Swapping interface residues in an antibody against ribosome-binding factor A

The starting design is an antibody Fv, with a heavy chain (HC) and a light chain (LC), set against ribosome-binding factor A from Chloroflexota. All structures and binding outcomes here are computed predictions, and none comes from an assay.

Target: MPSRRIERINHLLRQEIADLLTREVKDATLHSALISITDVETSSDLRSAKVYFSVYGDEEEIKAAEAHLKRASGFLHHNLKERLDLRHTPYLEFVVDRSLARGDRIMRLMRTIEEERGHQEP

Starting design: VH: QVQLQESGPGLVKPSETLSLTCTVSGYSNERLIEWNWIRQPFGKGLEWMGYIDDDGDTSFNPSLKNRVTISRDTSKNQFSLKLSSVTAADTAVYYCARLDLTTDMTYWGQGTTVTVSS VL: DIQMTQSPSSLSASVGDRVTITCRASQDIDNELNWYQQKPGKAPKLLIYYADSLRSGVPSRFSGSGSGTDYTFTISSLQPEDIATYFCQQYYRSPYTFGGGTKLEIK

Modelled complex:
Amino acid sequence: MPSRRIERINHLLRQEIADLLTREVKDATLHSALISITDVETSSDLRSAKVYFSVYGDEEEIKAAEAHLKRASGFLHHNLKERLDLRHTPYLEFVVDRSLARGDRIMRLMRTIEEERGHQEP
Amino acid sequence: QVQLQESGPGLVKPSETLSLTCTVSGYSNERLIEWNWIRQPFGKGLEWMGYIDDDGDTSFNPSLKNRVTISRDTSKNQFSLKLSSVTAADTAVYYCARLDLTTDMTYWGQGTTVTVSS
Amino acid sequence: DIQMTQSPSSLSASVGDRVTITCRASQDIDNELNWYQQKPGKAPKLLIYYADSLRSGVPSRFSGSGSGTDYTFTISSLQPEDIATYFCQQYYRSPYTFGGGTKLEIK
């Protein structure tokens, strides 16, 4: 279990990284992908953080997103440093979170969409 | 520089509620902050009582048996302590303190003495 | 709750001596530990945070070390103005508990 301090920093970083990916990153692959930042695990000295992400897509789309996130890590680090006044700004390691990309979750999402279409009647 | 100042009555009757306010001033970050209350009976150790954070979440020392309430008025840069059902054992110096989780810095007020006596 | 066992409870030393005070946590607190100096009638003054980081303006004769459960506070050369009670405090998880304190006196 992380400390209270790290729990709060993880939550803040998750929010800020998600916002940066939406508003500031100009990578076409990252814009076209359905990327969700699911969790952040920051080291206690604040120098590094694992950033868990999921992608709605197949293995090729996941690999592409991961590669592009790695290339964007310096830009994300710089923007986090500008936005936050942490004692240290962590360098980011992106890790695929496969729990949200599992078939069960995809199938649940697909069923929800089909139900909404079937209920569009006056 | 961040400064904290406790205020409130110095004398409280047994069974009543002790109520203190801490006023925070100076330049301060409002994110990842915990506003704490700590007390110290004369000649004894320090006892952490609880905090409220910038999301409004609270945490209290279980040793105080749910007698503690901490609240915050962001428009006045103040946070407050209420300790119910006081006894002579609650006579102490009370400190407020601001913990900045981004820098690990804690700033303390000067303390205020509260005596519980009939 | 994380218990902080501080030793010794009191200590007497001469000017110029090296002084060592220890705190042991009942579990790993991952260096989230403060060292405070408190003089009579005054609020505690933070000297060291995150186990070993010296607060700006604190004399370099003060230092902290340790990891996991075992932490040490050191005054390399005791000065007359260092007469005080010293406390550790963990801020890893609430309740943010303090050590029992070490009353430091000059011989």
């Amino acid at each position: 279990m992380p400390s209270r301090r790290i729990e709060r920093i993880n939550h803040l970083l998750r929010q800020e990284i998600a916002d940066l990916l939406t508003r500031e990153v100009k990578d076409a692959t990252l814009h076209s992908a359905l990327i969700s930042i699911t969790d952040v695990e920051t080291s206690s000295d604040l120098r590094s953080a694992k950033v868990y992400f999921s992608v709605y897509g197949d293995e090729e789309e996941i690999k592409a997103a991961e590669a592009h996130l790695k290339r964007a890590s310096g830009f994300l680090h710089h923007n986090l440093k500008e936005r936050l006044d942490l004692r240290h700004t962590p360098y980011l390691e992106f890790v695929v979170d496969r729990s949200l990309a599992r078939g069960d979750r995809i199938m649940r999402l697909m069923r929800t969409i089909e139900e909404e279409r079937g209920h569009q009647e006056p | 520089q961040v400064q904290l100042q406790e205020s409130g009555p110095g004398l409280v009757k047994p069974s009543e509620t002790l109520s203190l306010t801490c006023t925070v001033s100076g330049y301060s970050n409002e994110r990842l902050i915990e506003w704490n209350w700590i007390r110290q009976p004369f000649g004894k150790g320090l006892e952490w009582m609880g905090y409220i954070d910038d999301d409004g979440d609270t945490s209290f020392n279980p040793s105080l048996k749910n007698r503690v309430t901490i609240s915050r008025d962001t428009s006045k840069n103040q946070f407050s302590l209420k300790l119910s059902s006081v006894t002579a054992a609650d006579t102490a110096v009370y400190y407020c303190a601001r913990l900045d989780l981004t820098t690990d810095m804690t700033y303390w007020g000067q303390g205020t003495t509260v005596t519980v006596s009939s | 709750d994380i218990q902080m066992t501080q030793s010794p409870s009191s200590l007497s030393a001469s000017v110029g001596d090296r002084v060592t005070i220890t705190c042991r946590a009942s579990q790993d607190i991952d260096n989230e530990l403060n060292w405070y100096q408190q003089k009579p009638g005054k609020a505690p003054k933070l000297l060291i945070y995150y186990a070993d980081s010296l607060r700006s303006g604190v004399p370099s004769r003060f230092s902290g070390s340790g990891s996991g459960t075992d932490y040490t506070f050191t005054i390399s050369s005791l000065q007359p103005e260092d007469i005080a009670t010293y406390f550790c405090q963990q801020y890893y998880r609430s309740p943010y508990t303090f050590g029992g304190g070490t009353k430091l006196e000059i011989k």

Numbering runs sequentially along each chain, with no antibody scheme. Binder residues carry HC or LC, and unlabelled residues are the target's.

The Fv sits over an arginine-rich helix and nearby loops. HC E34, D53, D54 and D55 form salt bridges with R4 or R8, while HC D104 and LC E32 pair with R5. The third HC loop reaches L86 and R87, and the LC covers the N-terminus, S44 and D45.

Round 1 swaps HC D to Y at position 57, L to E at 101 and D to S at 104. HC D57 grazes R4, HC L101 lies against R5 and R8, and HC D104 pairs with R5 and R87. The variant's affinity is estimated to be lower than the starting design's. HC Y57 rests on R4 and HC E101 pairs with R8, but HC S104 hardly reaches R87. The new contacts probably cannot repay the lost salt bridges.

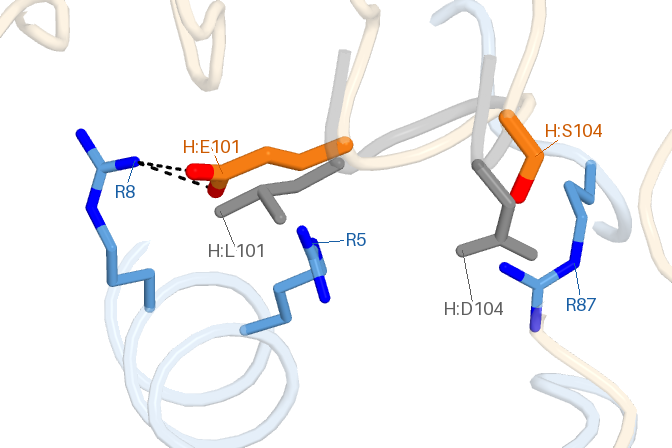
HC L to E at 101 and D to S at 104 near R5, R8 and R87, with old side chains gray, new ones orange and target residues blue. Dashes in these pictures mark polar contacts in a single prediction; only those that persist from model to model count as bonds in the text.

Round 2 swaps LC Y to H at position 92 and R to L at 93. The old residues hydrogen-bond to the backbone of M1 and P2, respectively. Think of this pair as a predicted downgrade to binding. LC H92 keeps its contacts with S3 and R4, but the bonds to M1 and P2 vanish, which likely loosens the N-terminus.

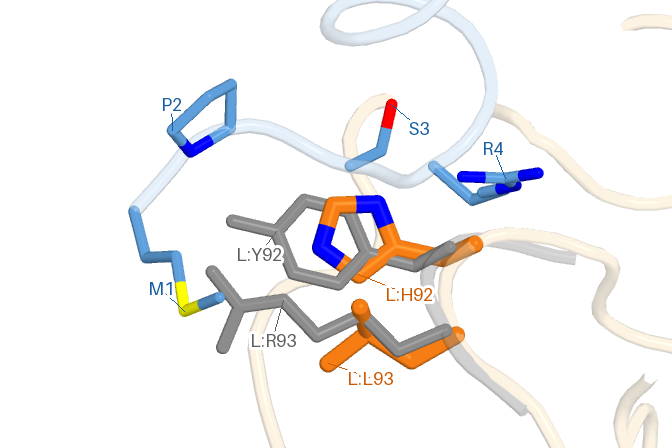
LC Y to H at 92 and R to L at 93, beside M1, P2, S3 and R4.

Round 3 swaps HC D to T at position 54 and D to Y at 55, both salt-bridge partners of R8. The modelled effect is a looser hold on the target. HC T54 finds no lasting contact, and HC Y55 leans on R8. Although HC D57 now pairs with R8, that arginine seems better served by the original acidic cluster.

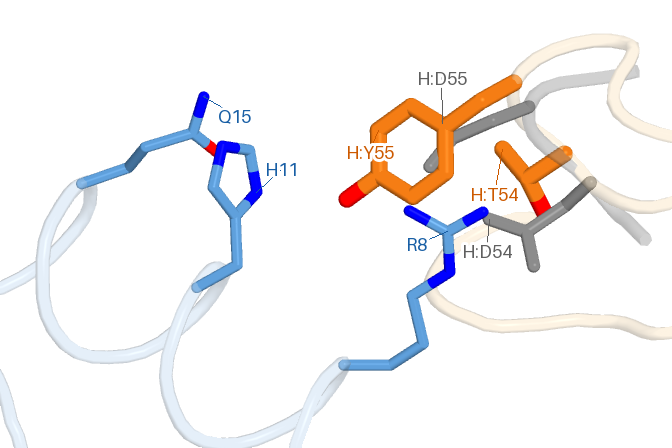
HC D to T at 54 and D to Y at 55, with R8, H11 and Q15.

Round 4 swaps HC D to K at position 57, at the edge of R4, and L to Y at 101, against R5 and R8. This form is predicted to perform better than the start, and becomes the best design so far. HC Y101 covers the same arginines, perhaps more broadly with its ring. HC K57 puts a positive charge near R4, so the contacts do not explain any benefit from it.

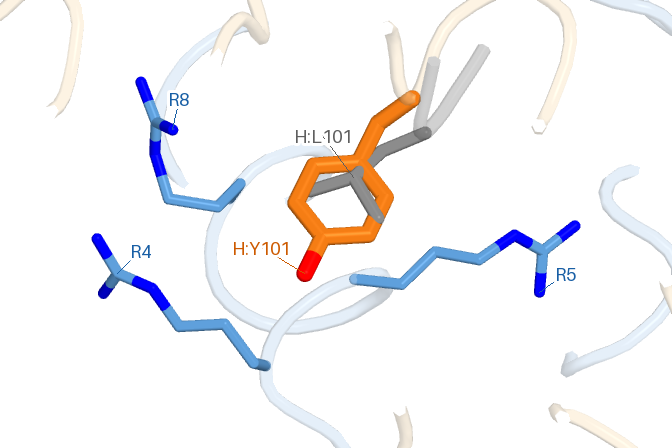
HC L to Y at 101, with R4, R5 and R8.

Round 5 swaps HC L to F at position 32, HC Y to Q at 51 and LC E to F at 32. HC L32 nestles against R8, I9 and L12, HC Y51 hydrogen-bonds to R4, and LC E32 engages S3 and R5. Association is predicted to be strongly disfavored relative to the best design so far. No reliable placement emerges, so crowding at the helix and loss of an acid beside R5 are only possible causes.

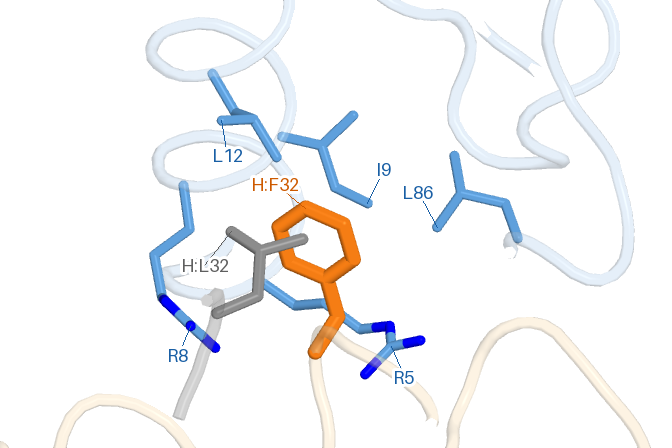
HC L to F at 32, with R5, R8, I9, L12 and L86.

Round 6 swaps HC R to L at position 31 and LC Y to F at 92. HC R31 contacts L12, E16 and the R83 backbone, while LC Y92 bonds to the M1 backbone. Predicted affinity declines. HC L31 only brushes L12, and LC F92, lacking the hydroxyl, loses the M1 bond. That loss echoes round 2, though either swap could be responsible.

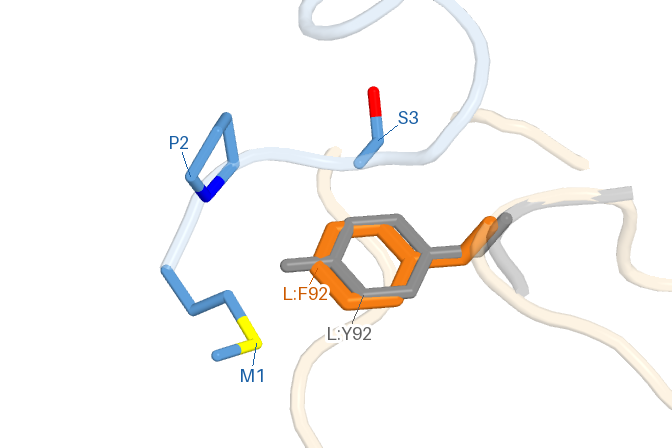
LC Y to F at 92, beside M1, P2 and S3.

Round 7 swaps HC T to R at position 102 and LC Y to L at 49. HC T102 touches L86 and bonds backbone to backbone with R87, which the framework residue LC Y49 only skims. Affinity is estimated to be higher than that of the best design so far, and both swaps carry forward. HC R102 keeps the old contacts and adds a hydrogen bond to the L84 backbone. Its longer reach plausibly helps, since LC L49 still makes little contact.

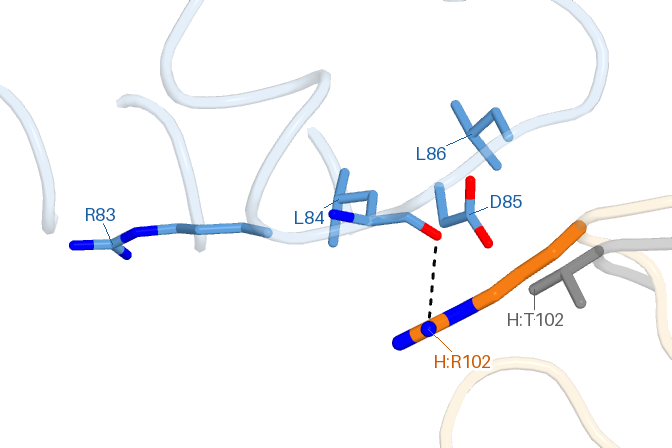
HC T to R at 102, with R83, L84, D85 and L86.

Round 8 swaps HC Y to H at position 101 and LC Y to G at 50. HC Y101 spans R4, R5 and R8, while LC Y50 meets R5, S44 and D45. Count this as an expected downgrade to binding. HC H101 engages only R5, LC G50 loses touch with the target, and LC E32 drops its salt bridge. The smaller residues probably leave too much surface uncovered.

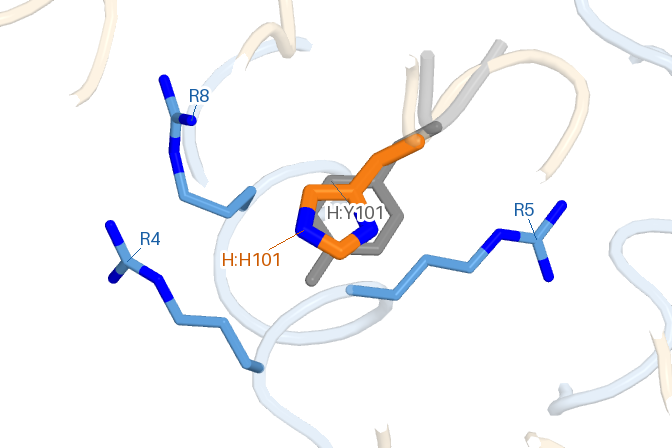
HC Y to H at 101, with R4, R5 and R8.

Round 9 swaps HC Y to W at position 51 and D to W at 53. HC Y51 hydrogen-bonds to R4, and HC D53 pairs with R4 and R8. The predicted hold is far looser. The variant cannot be placed with confidence, possibly because bulky rings crowd the arginines while removing their shared acid.

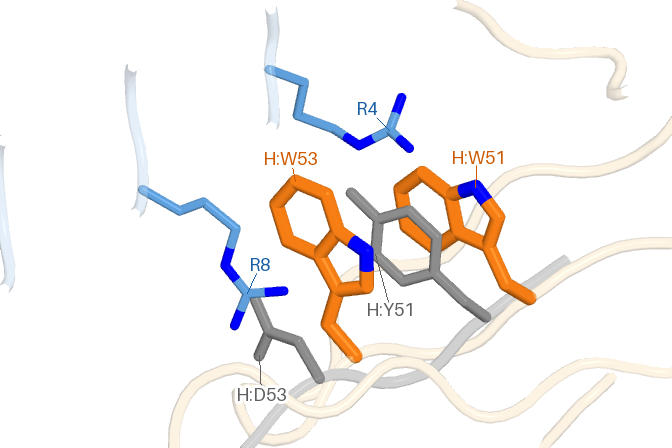
HC Y to W at 51 and D to W at 53, with R4 and R8.

Round 10 swaps HC Y to I at position 101, LC Y to I at 50 and LC Y to R at 92. These tyrosines meet the helix arginines, the S44 loop and the N-terminus, respectively. This form is modelled to outperform the best design so far, and replaces it. HC I101 fits against R5 and I9, LC I50 spans S44, D45 and R87, and LC R92 preserves the M1 bond while touching P2. Better nonpolar fit may outweigh the lost salt bridges of HC R31 and HC E34, but no swap can be credited alone.

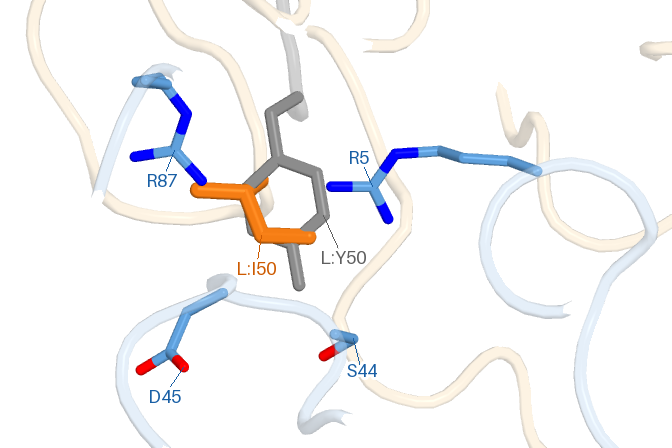
LC Y to I at 50, with R5, S44, D45 and R87.

Round 11 swaps HC L to V at position 32, HC T to W at 103 and LC I to N at 50. HC L32 rests on R8 and L12, HC T103 grazes D85 and R87, and LC I50 covers S44, D45 and R87. The computed association is heavily disfavored against the best design so far. HC W103 reaches R5 and LC N50 bonds to R87, but the latter leaves the S44 loop and HC V32 falls short of the helix. Lost packing is a likely cause.

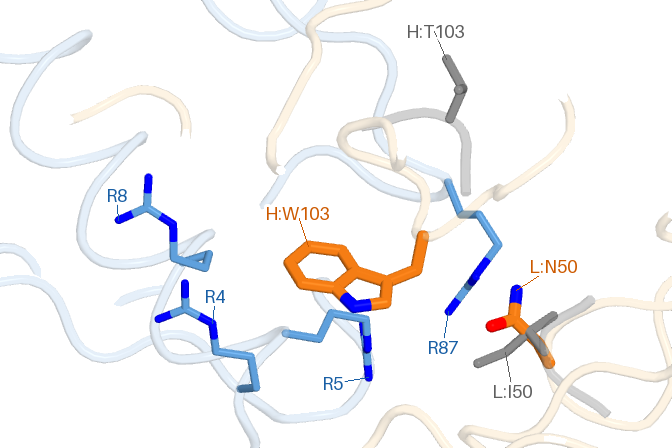
LC I to N at 50 and HC T to W at 103 near R4, R5, R8 and R87, with the old binder laid onto the new pose.

Round 12 swaps HC D to Y at position 53, the partner of R4 and R8, and I to K at 101, against R5 and I9. Predicted affinity falls sharply. The pose is uncertain, but removing an acid and adding a lysine among arginines plausibly creates repulsion.

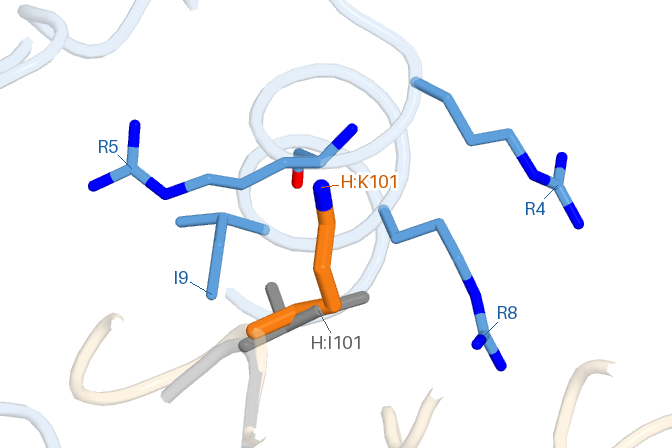
HC I to K at 101 near R4, R5, R8 and I9, with the variant laid onto the earlier design's pose.

Round 13 swaps HC Y to F at position 51, LC D to M at 30 and LC R to Q at 93. HC Y51 now just skirts R4, LC D30 makes a backbone bond with S44, and LC R93 bonds to the M1 backbone. Affinity is estimated to be far below that of the best design so far. HC F51 and LC M30 keep the old contacts, while LC Q93 lets go of M1. That may contribute, though the contacts hardly explain so large a drop.

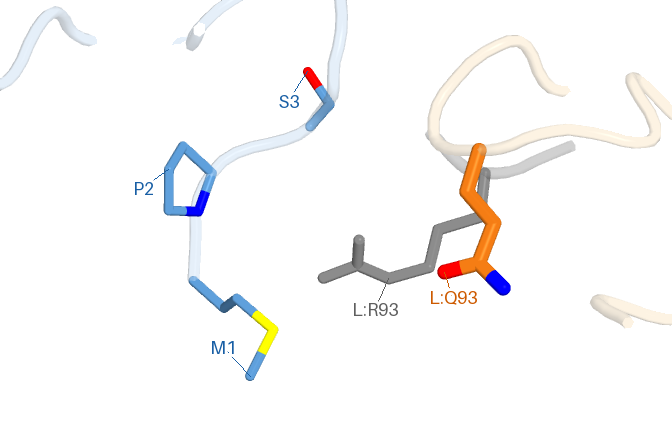
LC R to Q at 93, beside M1, P2 and S3.

Round 14 swaps HC R to N at position 31, HC I to V at 101 and LC S to D at 53. HC R31 now only grazes L12, HC I101 meets R5 and I9, and LC S53 skims R87. Think of this set as neutral for predicted binding, and it is not carried forward. HC V101 keeps the same partners, HC N31 makes no lasting contact, and LC D53 engages R87 and H88. Small gains and losses may cancel.

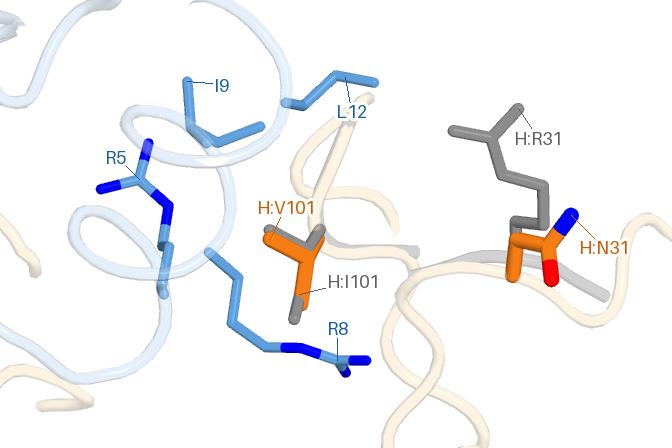
HC I to V at 101 and R to N at 31, with R5, R8, I9 and L12.

The best design overall comes from round 10, with a confidently modelled interface and far better predicted binding than the start. It carries HC K57, I101 and R102, and LC L49, I50 and R92.

Final design: VH: QVQLQESGPGLVKPSETLSLTCTVSGYSNERLIEWNWIRQPFGKGLEWMGYIDDDGKTSFNPSLKNRVTISRDTSKNQFSLKLSSVTAADTAVYYCARLDIRTDMTYWGQGTTVTVSS VL: DIQMTQSPSSLSASVGDRVTITCRASQDIDNELNWYQQKPGKAPKLLILIADSLRSGVPSRFSGSGSGTDYTFTISSLQPEDIATYFCQQYRRSPYTFGGGTKLEIK

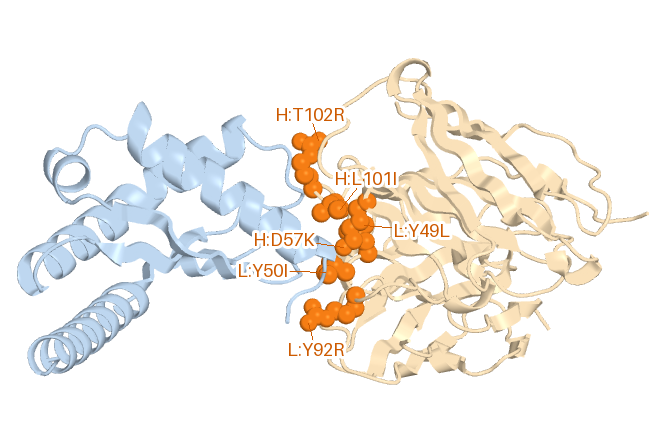
The whole final complex, with the target pale blue, the binder pale orange and side chains that differ from the start as orange spheres.

The predictions favor acids facing R4, R5, R8 and R87, supplied by HC D53, D54, D55 and D104 and LC E32. Between them, they favor hydrophobic packing from leucine at HC 32, isoleucine or perhaps valine at HC 101, and isoleucine at LC 50. At the edges, arginines suit HC 102, beside D85 and L86, and LC 92 and 93, where they bond to the N-terminal backbone.

Since the swaps come in groups, these preferences remain inferences. They argue against trading the central acids for bulky rings, putting a charge at HC 101, stripping the packing from LC 50, or giving up the hydrogen bonds to the N-terminus.